The target was translation initiation factor 1A from Thermoplasmata.

Target sequence: MFAIADQLLGGSRIHVVCDDKKSRMARIPGKMKRKARVRAGDLLIIRPWDIQDEKADIVFRYSRTQASSLSRRKMLPEEINVF

Starting nanobody, numbered sequentially along the chain: EVQLVESGGGLVQPGGSLRLSCAASGFDFSKKWMYWVRQAPGKGLEWVATITQDGSDQYYVDSVKGRFTISRDNAKKSLYLQMNSLRAEDTAVYYCARERTLREIGESPVLSSEYRGQGTLVTVSS

Here is the predicted structure of the unmutated complex.
């Protein structure tokens, strides 16, 4: 699902607001850490945890250019389309 | 209209304690994550602590772990920061902030003044 980063919490944890309008604590997986520098306002793909739906893993981070491109191409859900 | 009013700041000696309060109105406080950020003189905003809507989880920046405790009282629509073992580097204006909607984040990715209170000054000095 899509999400936007609201705040970095440290320790590879990020407060995200998701396209279902829920807040979650998302984490950057160790293998992704070196390549993913998340900032406030970034467009993300997240996967909620099965048992603890308020937690999630970050699957992908879009660049600002990529997020704008998706917005222009109408590929973003309306709820998340703030780019 | 959303309002966040911080209080409890002051001058304290190193090793001292302060308790900050934030009174919230104009939104459903019990459904929002809340957080404290701070701004030291000449510096940008630094995240300090976050608490989930029901208080079940708390998160802290490493520099304050074990010294600061975030809490909330949803019945009183109030957020708190207990600061113990204060150090000179904790000197800052402390702001209370709420989680933003997707629209609000899109309008301003950084935390603008309209999504935080006016702040309360904490000075830690000998």
């Amino acid at each position: 699902m899509f999400a936007i980063a609201d705040q970095l919490l440290g320790g590879s944890r990020i407060h995200v607001v998701c396209d279902d309008k829920k807040s979650r604590m998302a984490r950057i997986p160790g293998k992704m850490k070196r390549k993913a520098r998340v900032r406030a306002g970034d467009l993300l793909i997240i996967r909620p945890w099965d048992i603890q739906d308020e937690k999630a893993d970050i699957v992908f981070r879009y660049s600002r250019t990529q997020a704008s491109s998706l917005s222009r191409r109408k590929m973003l859900p309306e709820e998340i389309n703030v780019f | 209209e959303v309002q966040l009013v911080e209080s409890g700041g002051g001058l304290v000696q190193p090793g001292g304690s302060l308790r900050l309060s934030c009174a919230a109105s104009g939104f459903d406080f019990s459904k929002k994550w809340m957080y404290w950020v701070r701004q030291a003189p000449g510096k940008g905003l630094e995240w300090v602590a976050t608490i989930t809507q029901d208080g079940s989880d708390q998160y802290y920046v490493d520099s304050v772990k074990g010294r600061f405790t975030i809490s909330r009282d949803n019945a009183k629509k109030s957020l708190y920061l207990q600061m113990n073992s204060l150090r000179a580097e904790d000197t800052a204006v402390y702001y209370c902030a709420r989680e933003r909607t997707l629209r609000e984040i899109g309008e301003s990715p950084v935390l603008s003044s309209e999504y935080r209170g006016q702040g309360t000054l904490v000075t830690v000095s000998s």

Every complex described here was modeled, and every binding outcome was predicted from those models rather than measured.

The first trial made T50->H + I105->D in the nanobody. T50, in CDR2, only grazed the target's L9, while I105, in CDR3, rested against the target's I4, D6 and V17. Predicted binding was greatly reduced, and the starting sequence remained the working design. The variant could not be placed reliably on the target. A carboxylate between hydrophobic side chains and the target's acidic D6 was a plausible cause, although the histidine may also have contributed.

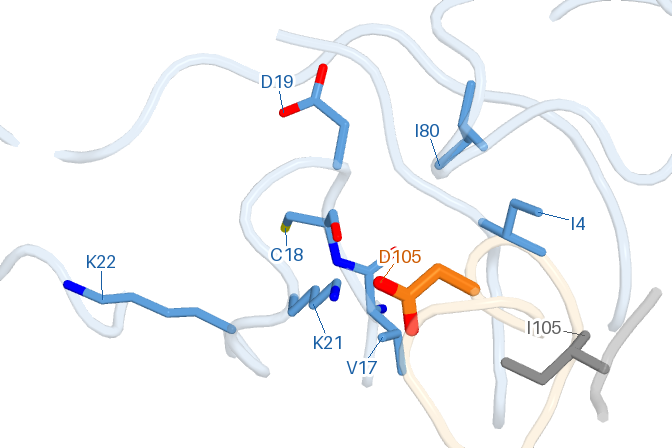
I105->D overlaid on the earlier design's pose, with the old side chain gray, the new one orange, and target residues, including I4, V17 and I80, blue. These views use one predicted model apiece and draw its polar contacts as dashes; the text counts only contacts that most of the models share.

Next came R100->H, at a CDR3 arginine that held the target's D6 through a salt bridge and a backbone hydrogen bond. Predicted binding was essentially unchanged, so arginine stayed. Histidine kept the backbone bond and replaced the salt bridge with a hydrogen bond, while the binder's Y35 and E99 gained hydrogen bonds to the target's H15. These polar contacts may have offset the lost charge pair.

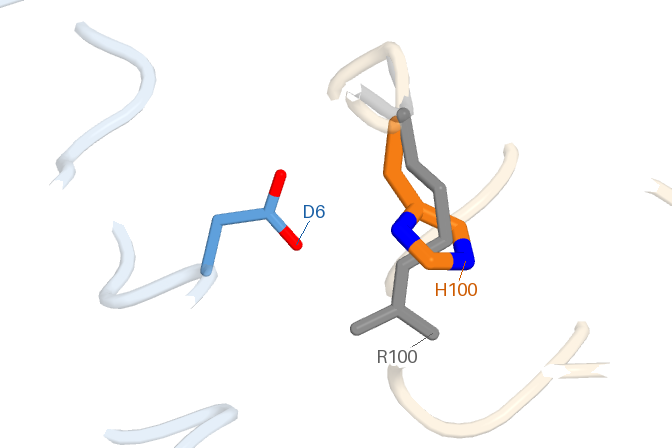
R100->H beside the target's D6.

G106->V changed a CDR3 glycine that made only glancing contact with the target's V82. The variant outperformed the starting sequence in silico and became the working design. Valine nestled against the target's I4, V82 and F83, while the binder's Y35 engaged target H15 and its P109 reached target A40. The branched side chain probably covered a hydrophobic patch that glycine had left open.

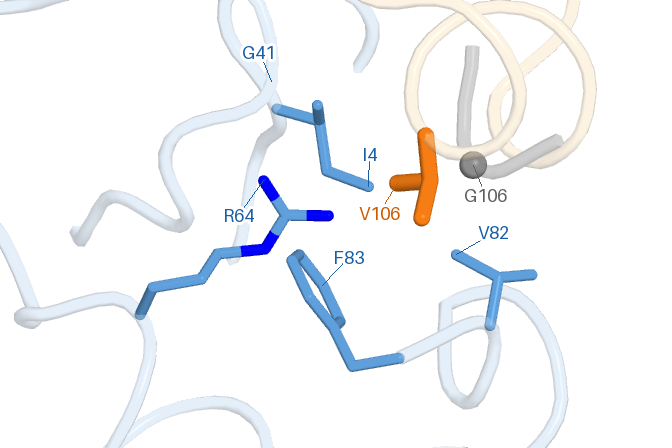
G106->V among the target's I4, V82 and F83.

The fourth trial combined D28->T + V106->A. D28, in CDR1, had no lasting contact with the target, whereas V106 lay on the target's I4, V82 and F83. The pair was inferior by the score and was dropped. T28 made no lasting contact either, and alanine reached only V82, suggesting that a methyl group was too small to cover the patch.

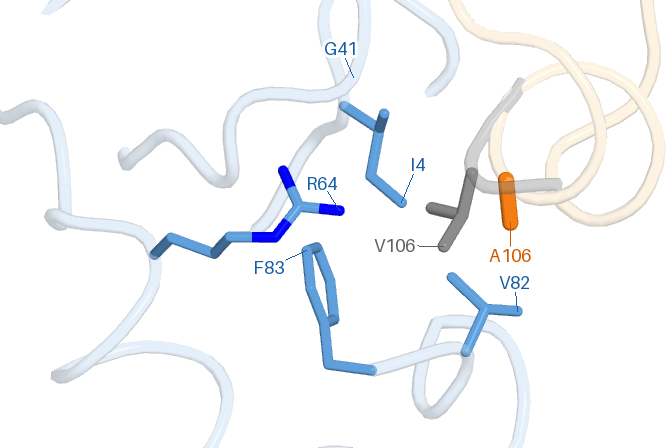
V106->A near the target's I4, V82 and F83.

I105->Y + V106->G altered adjacent residues, the isoleucine lying on target I4, D6 and V17, and the valine on target I4, V82 and F83. This variant underperformed the working design in silico. Tyrosine formed hydrogen bonds to the target's D6 and A5 backbone but left V17, and glycine merely brushed V82. The binder's R100 also lost its salt bridge. The new polar bonds apparently did not repay these losses, though the effect of tyrosine alone was not established.

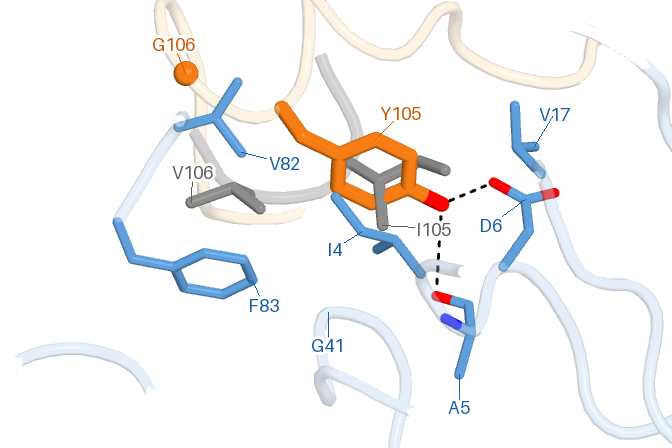
I105->Y + V106->G with the target's I4, A5, D6, V17, V82 and F83.

In S56->T + P109->L, the CDR2 serine had no stable partner, and the CDR3 proline leaned on the target's A40 and G41. The variant was about level by the score, and neither mutation was kept. Neither new side chain held a contact with the target, which suggested that the proline's packing contributed little.

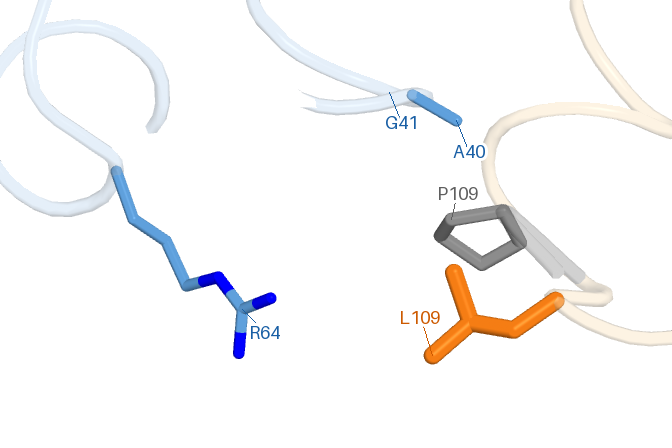
P109->L near the target's A40, G41 and R64.

The seventh trial made E107->N + L111->F in CDR3. E107 did not engage the target consistently, and L111 just skimmed the target's Q7. Predicted binding was improved, and both mutations entered the working design. Phenylalanine settled against Q7 while N107 remained unengaged, although packing was lost between binder Y35 and target H15, and between binder P109 and target A40. A broad aromatic face against the glutamine was the likelier source of the gain, but the mutations were not tested apart.

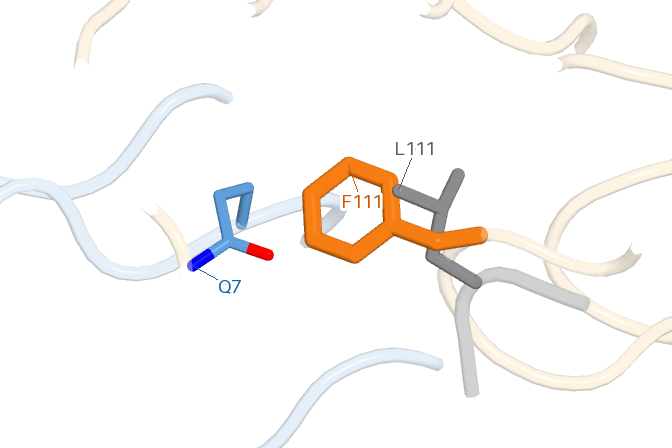
L111->F beside the target's Q7.

D28->T + L102->P paired the noncontacting CDR1 aspartate with a CDR3 leucine that touched the target's I4, V17, K21 and I80. The result was far superior by the score, and both mutations were carried forward. Proline retained I4, V17 and I80 and exchanged K21 for V82, while T28 still had no regular partner. The compact ring may have fitted this hydrophobic surface and stiffened the loop in a useful shape, although a contribution from T28 could not be excluded.

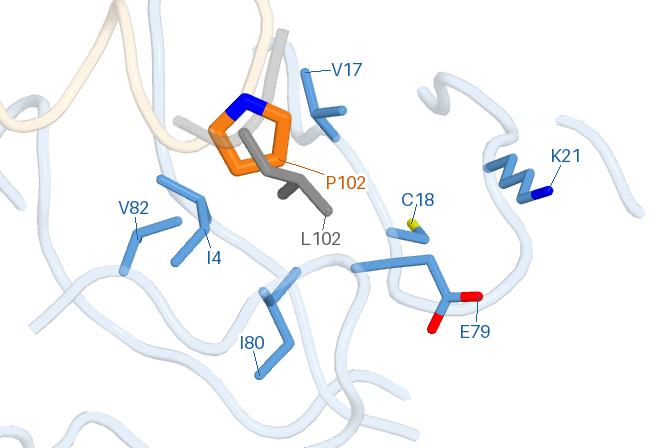
L102->P among the target's I4, V17, K21, I80 and V82.

Y59->M + P102->N followed. Y59, in CDR2, lay across the target's L9, R13 and M25, and P102 sat on the target's I4, V17, I80 and V82. Predicted binding was sharply reduced. Methionine lost R13 and asparagine lost I80, although the binder's V106 regained a contact with I4 that had lapsed in the working design. Removing the aromatic ring, putting a flexible polar residue on a nonpolar surface, or both could have explained the drop.

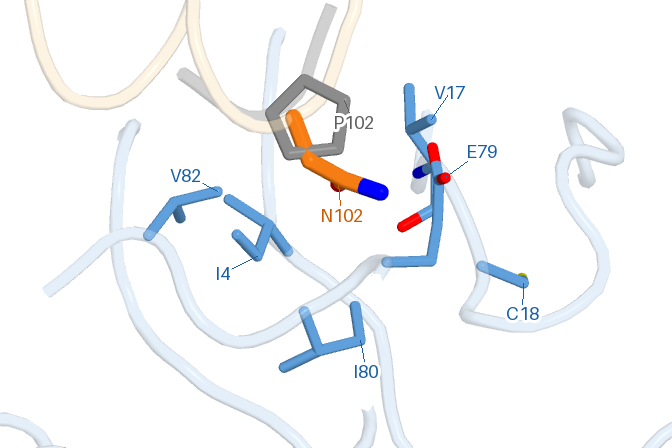
P102->N with the target's I4, V17, I80 and V82.

The tenth trial tested V106->G alone, with the valine then resting on the target's V82 and F83. The variant underperformed in silico by a wide margin, so valine stayed. Glycine held no contact, and the binder's P102 also lost touch with V82. This single change supported the idea that valine both covered the patch and helped seat the neighboring part of CDR3.

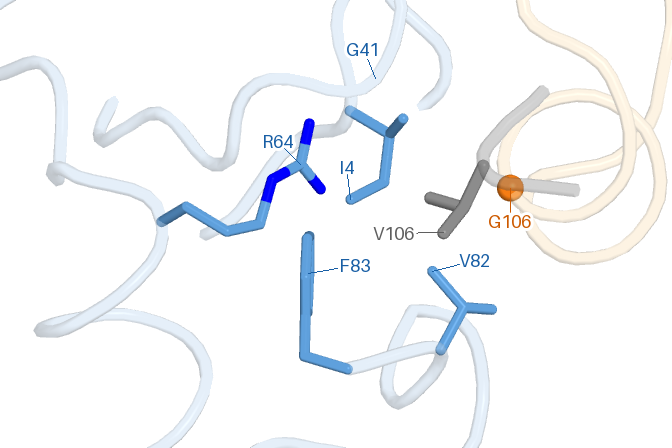
V106->G near the target's I4, V82 and F83.

W33->H + V106->L changed a CDR1 tryptophan spanning the target's H15, S23, R24 and M25, along with the valine on target V82 and F83. The combination was far inferior by the score. Histidine hydrogen-bonded to H15 and kept S23 but no longer reached R24 or M25. Leucine kept the valine's partners and added target I4, while binder W47 lost target Q7 and binder I105 lost target V17. The smaller ring at 33 was a likely cause, though leucine's bulk may also have shifted the loop.

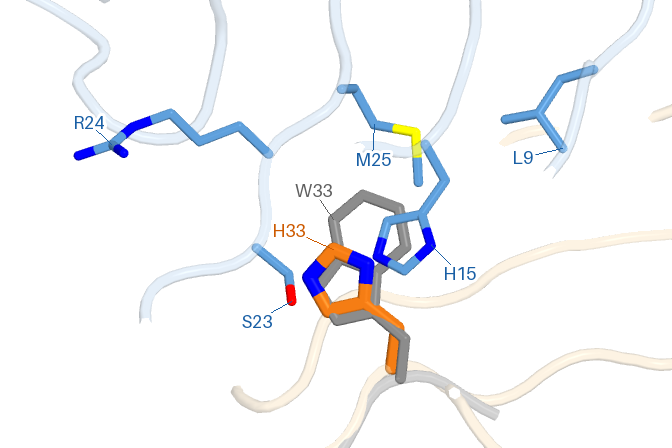
W33->H with the target's H15, S23, R24 and M25.

The next trial made E99->S + R103->S in CDR3. E99 lay against the target's H15 and hydrogen-bonded to its S23, while R103 touched its V82. Predicted binding was much reduced. S99 only grazed target D6 and H15, and S103 scarcely reached V82. Serine can form hydrogen bonds, but it was probably too short at one or both sites.

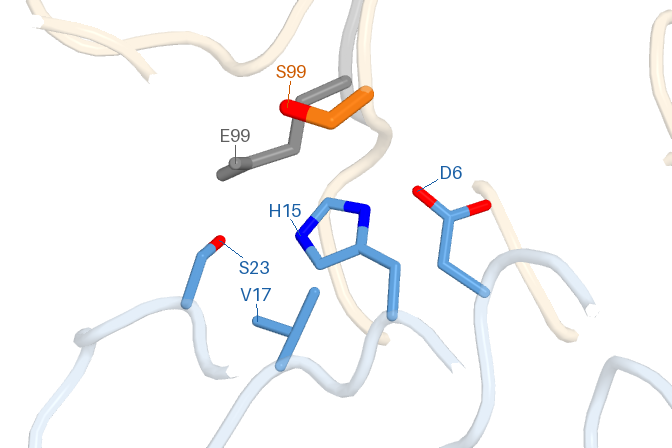
E99->S near the target's D6, H15, V17 and S23.

W33->S changed only the tryptophan that covered target H15, S23, R24 and M25. It greatly underperformed the working design in silico. Serine kept just H15, and a new hydrogen bond from binder Y35 to target D6 did not compensate. The broad indole ring appeared to matter because it could lie across neighboring target strands.

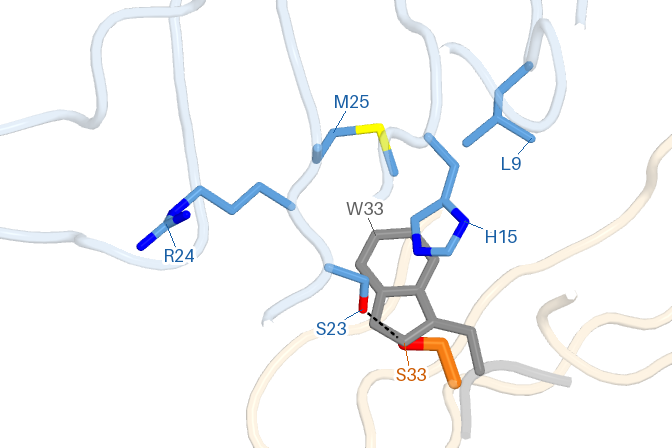
W33->S with the target's H15, S23, R24 and M25.

W33->E + E99->T replaced two binder residues that both contacted the target's H15 and S23. The variant was far inferior by the score. Its modeled position was too uncertain for contacts to explain the result. On chemical grounds, exchanging a large aromatic surface for a charge while shortening a hydrogen-bonding side chain could have undermined this part of the interface.

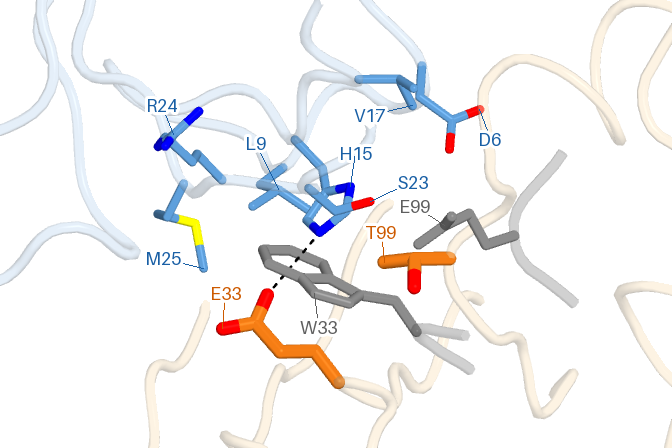
W33->E + E99->T with target residues including H15, S23, R24 and M25.

The fifteenth trial was R103->F + I105->L, at the arginine beside target V82 and the isoleucine on target I4, D6 and V17. The variant roughly matched the working design in silico and was not adopted. Phenylalanine kept V82, and leucine kept the isoleucine's partners while adding target A5. Contact with I4 also passed from the binder's P102 to its V106. Both sites seemed to tolerate replacements that preserved their nonpolar packing.

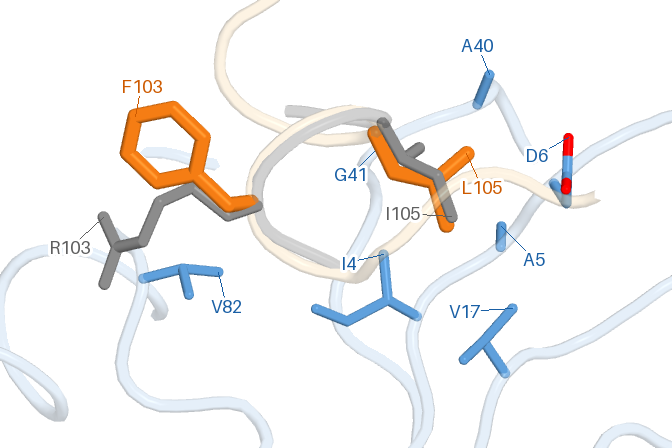
R103->F + I105->L with the target's I4, A5, D6, V17 and V82.

Y59->L + E99->R altered the tyrosine on target L9, R13 and M25 and the glutamate at target H15 and S23. Predicted binding was greatly reduced. Leucine retained only L9. Arginine kept the glutamate's contacts, reached target V17 and hydrogen-bonded to the backbone of target K21, but the binder's I105 lost V17. The added contacts were presumably outweighed by lost aromatic packing at 59, the reversed charge and extra bulk at 99, or both.

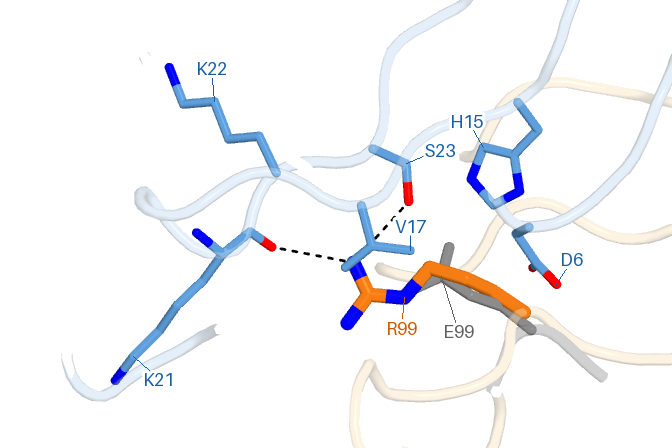
E99->R among the target's H15, V17, K21 and S23.

I105->T was then tried by itself, at the isoleucine resting on target I4, D6 and V17. It proved far inferior by the score. Threonine kept I4, touched target A40 and hydrogen-bonded to D6, but gave up V17. The binder's Y35 and R100 also gained hydrogen bonds to D6, and its E99 reached V17. Since leucine had been tolerated here, a sizable aliphatic side chain seemed more valuable than extra hydrogen bonds.

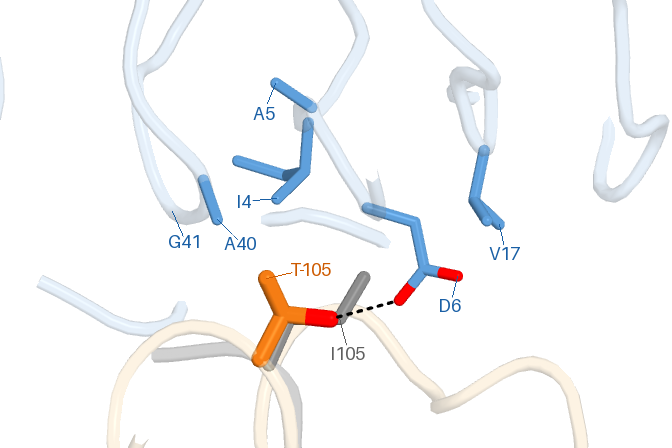
I105->T with the target's I4, D6, V17 and A40.

V110->P + E114->A changed a CDR3 valine that lightly touched the target's Q7 and A40, and a CDR3 glutamate with no persistent contact. Predicted binding was about the same, and the working design stood. Proline only brushed A40 and alanine found no partner, consistent with both positions being peripheral.

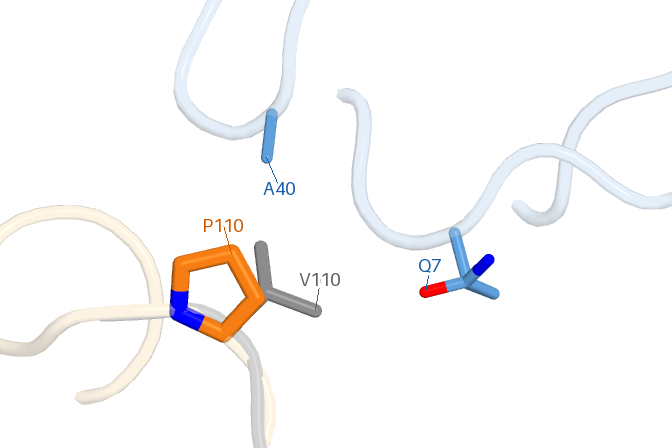
V110->P near the target's Q7 and A40.

The best design overall carried D28->T + L102->P + G106->V + E107->N + L111->F. It far outperformed the starting nanobody in silico, and its interface was modeled with confidence.

Final sequence: EVQLVESGGGLVQPGGSLRLSCAASGFTFSKKWMYWVRQAPGKGLEWVATITQDGSDQYYVDSVKGRFTISRDNAKKSLYLQMNSLRAEDTAVYYCARERTPREIVNSPVFSSEYRGQGTLVTVSS

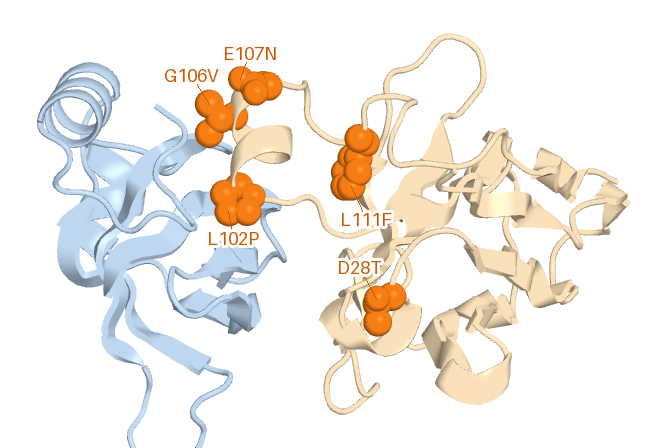
The whole final complex, with the target pale blue, the binder pale orange, and side chains that differ from the start as orange spheres.

The predictions favored a binder whose CDR3 covered the target's hydrophobic I4, V17, I80, V82 and F83 with nonpolar side chains: proline at 102, isoleucine or perhaps leucine at 105, and valine at 106. They also favored aromatic binder residues, with W33 across target H15 and S23 to M25, Y59 over target L9, R13 and M25, and F111 against target Q7. The evidence was most direct for binder positions 33, 105 and 106, each of which was changed alone.

Among polar contacts, the favored design kept a long hydrogen-bonding side chain, E99, at target H15 and S23, while either arginine or histidine at binder position 100 suited target D6. Binder positions 56, 103, 109, 110 and 114 tolerated at least one replacement in paired trials. The predictions argued against shrinking the binder's W33 or V106 and against a small polar or acidic residue at 105. With less certainty, they also disfavored asparagine at 102 and replacing Y59 or E99. Where hydrophobic or aromatic coverage was lost at these central positions, added hydrogen bonds did not restore predicted binding.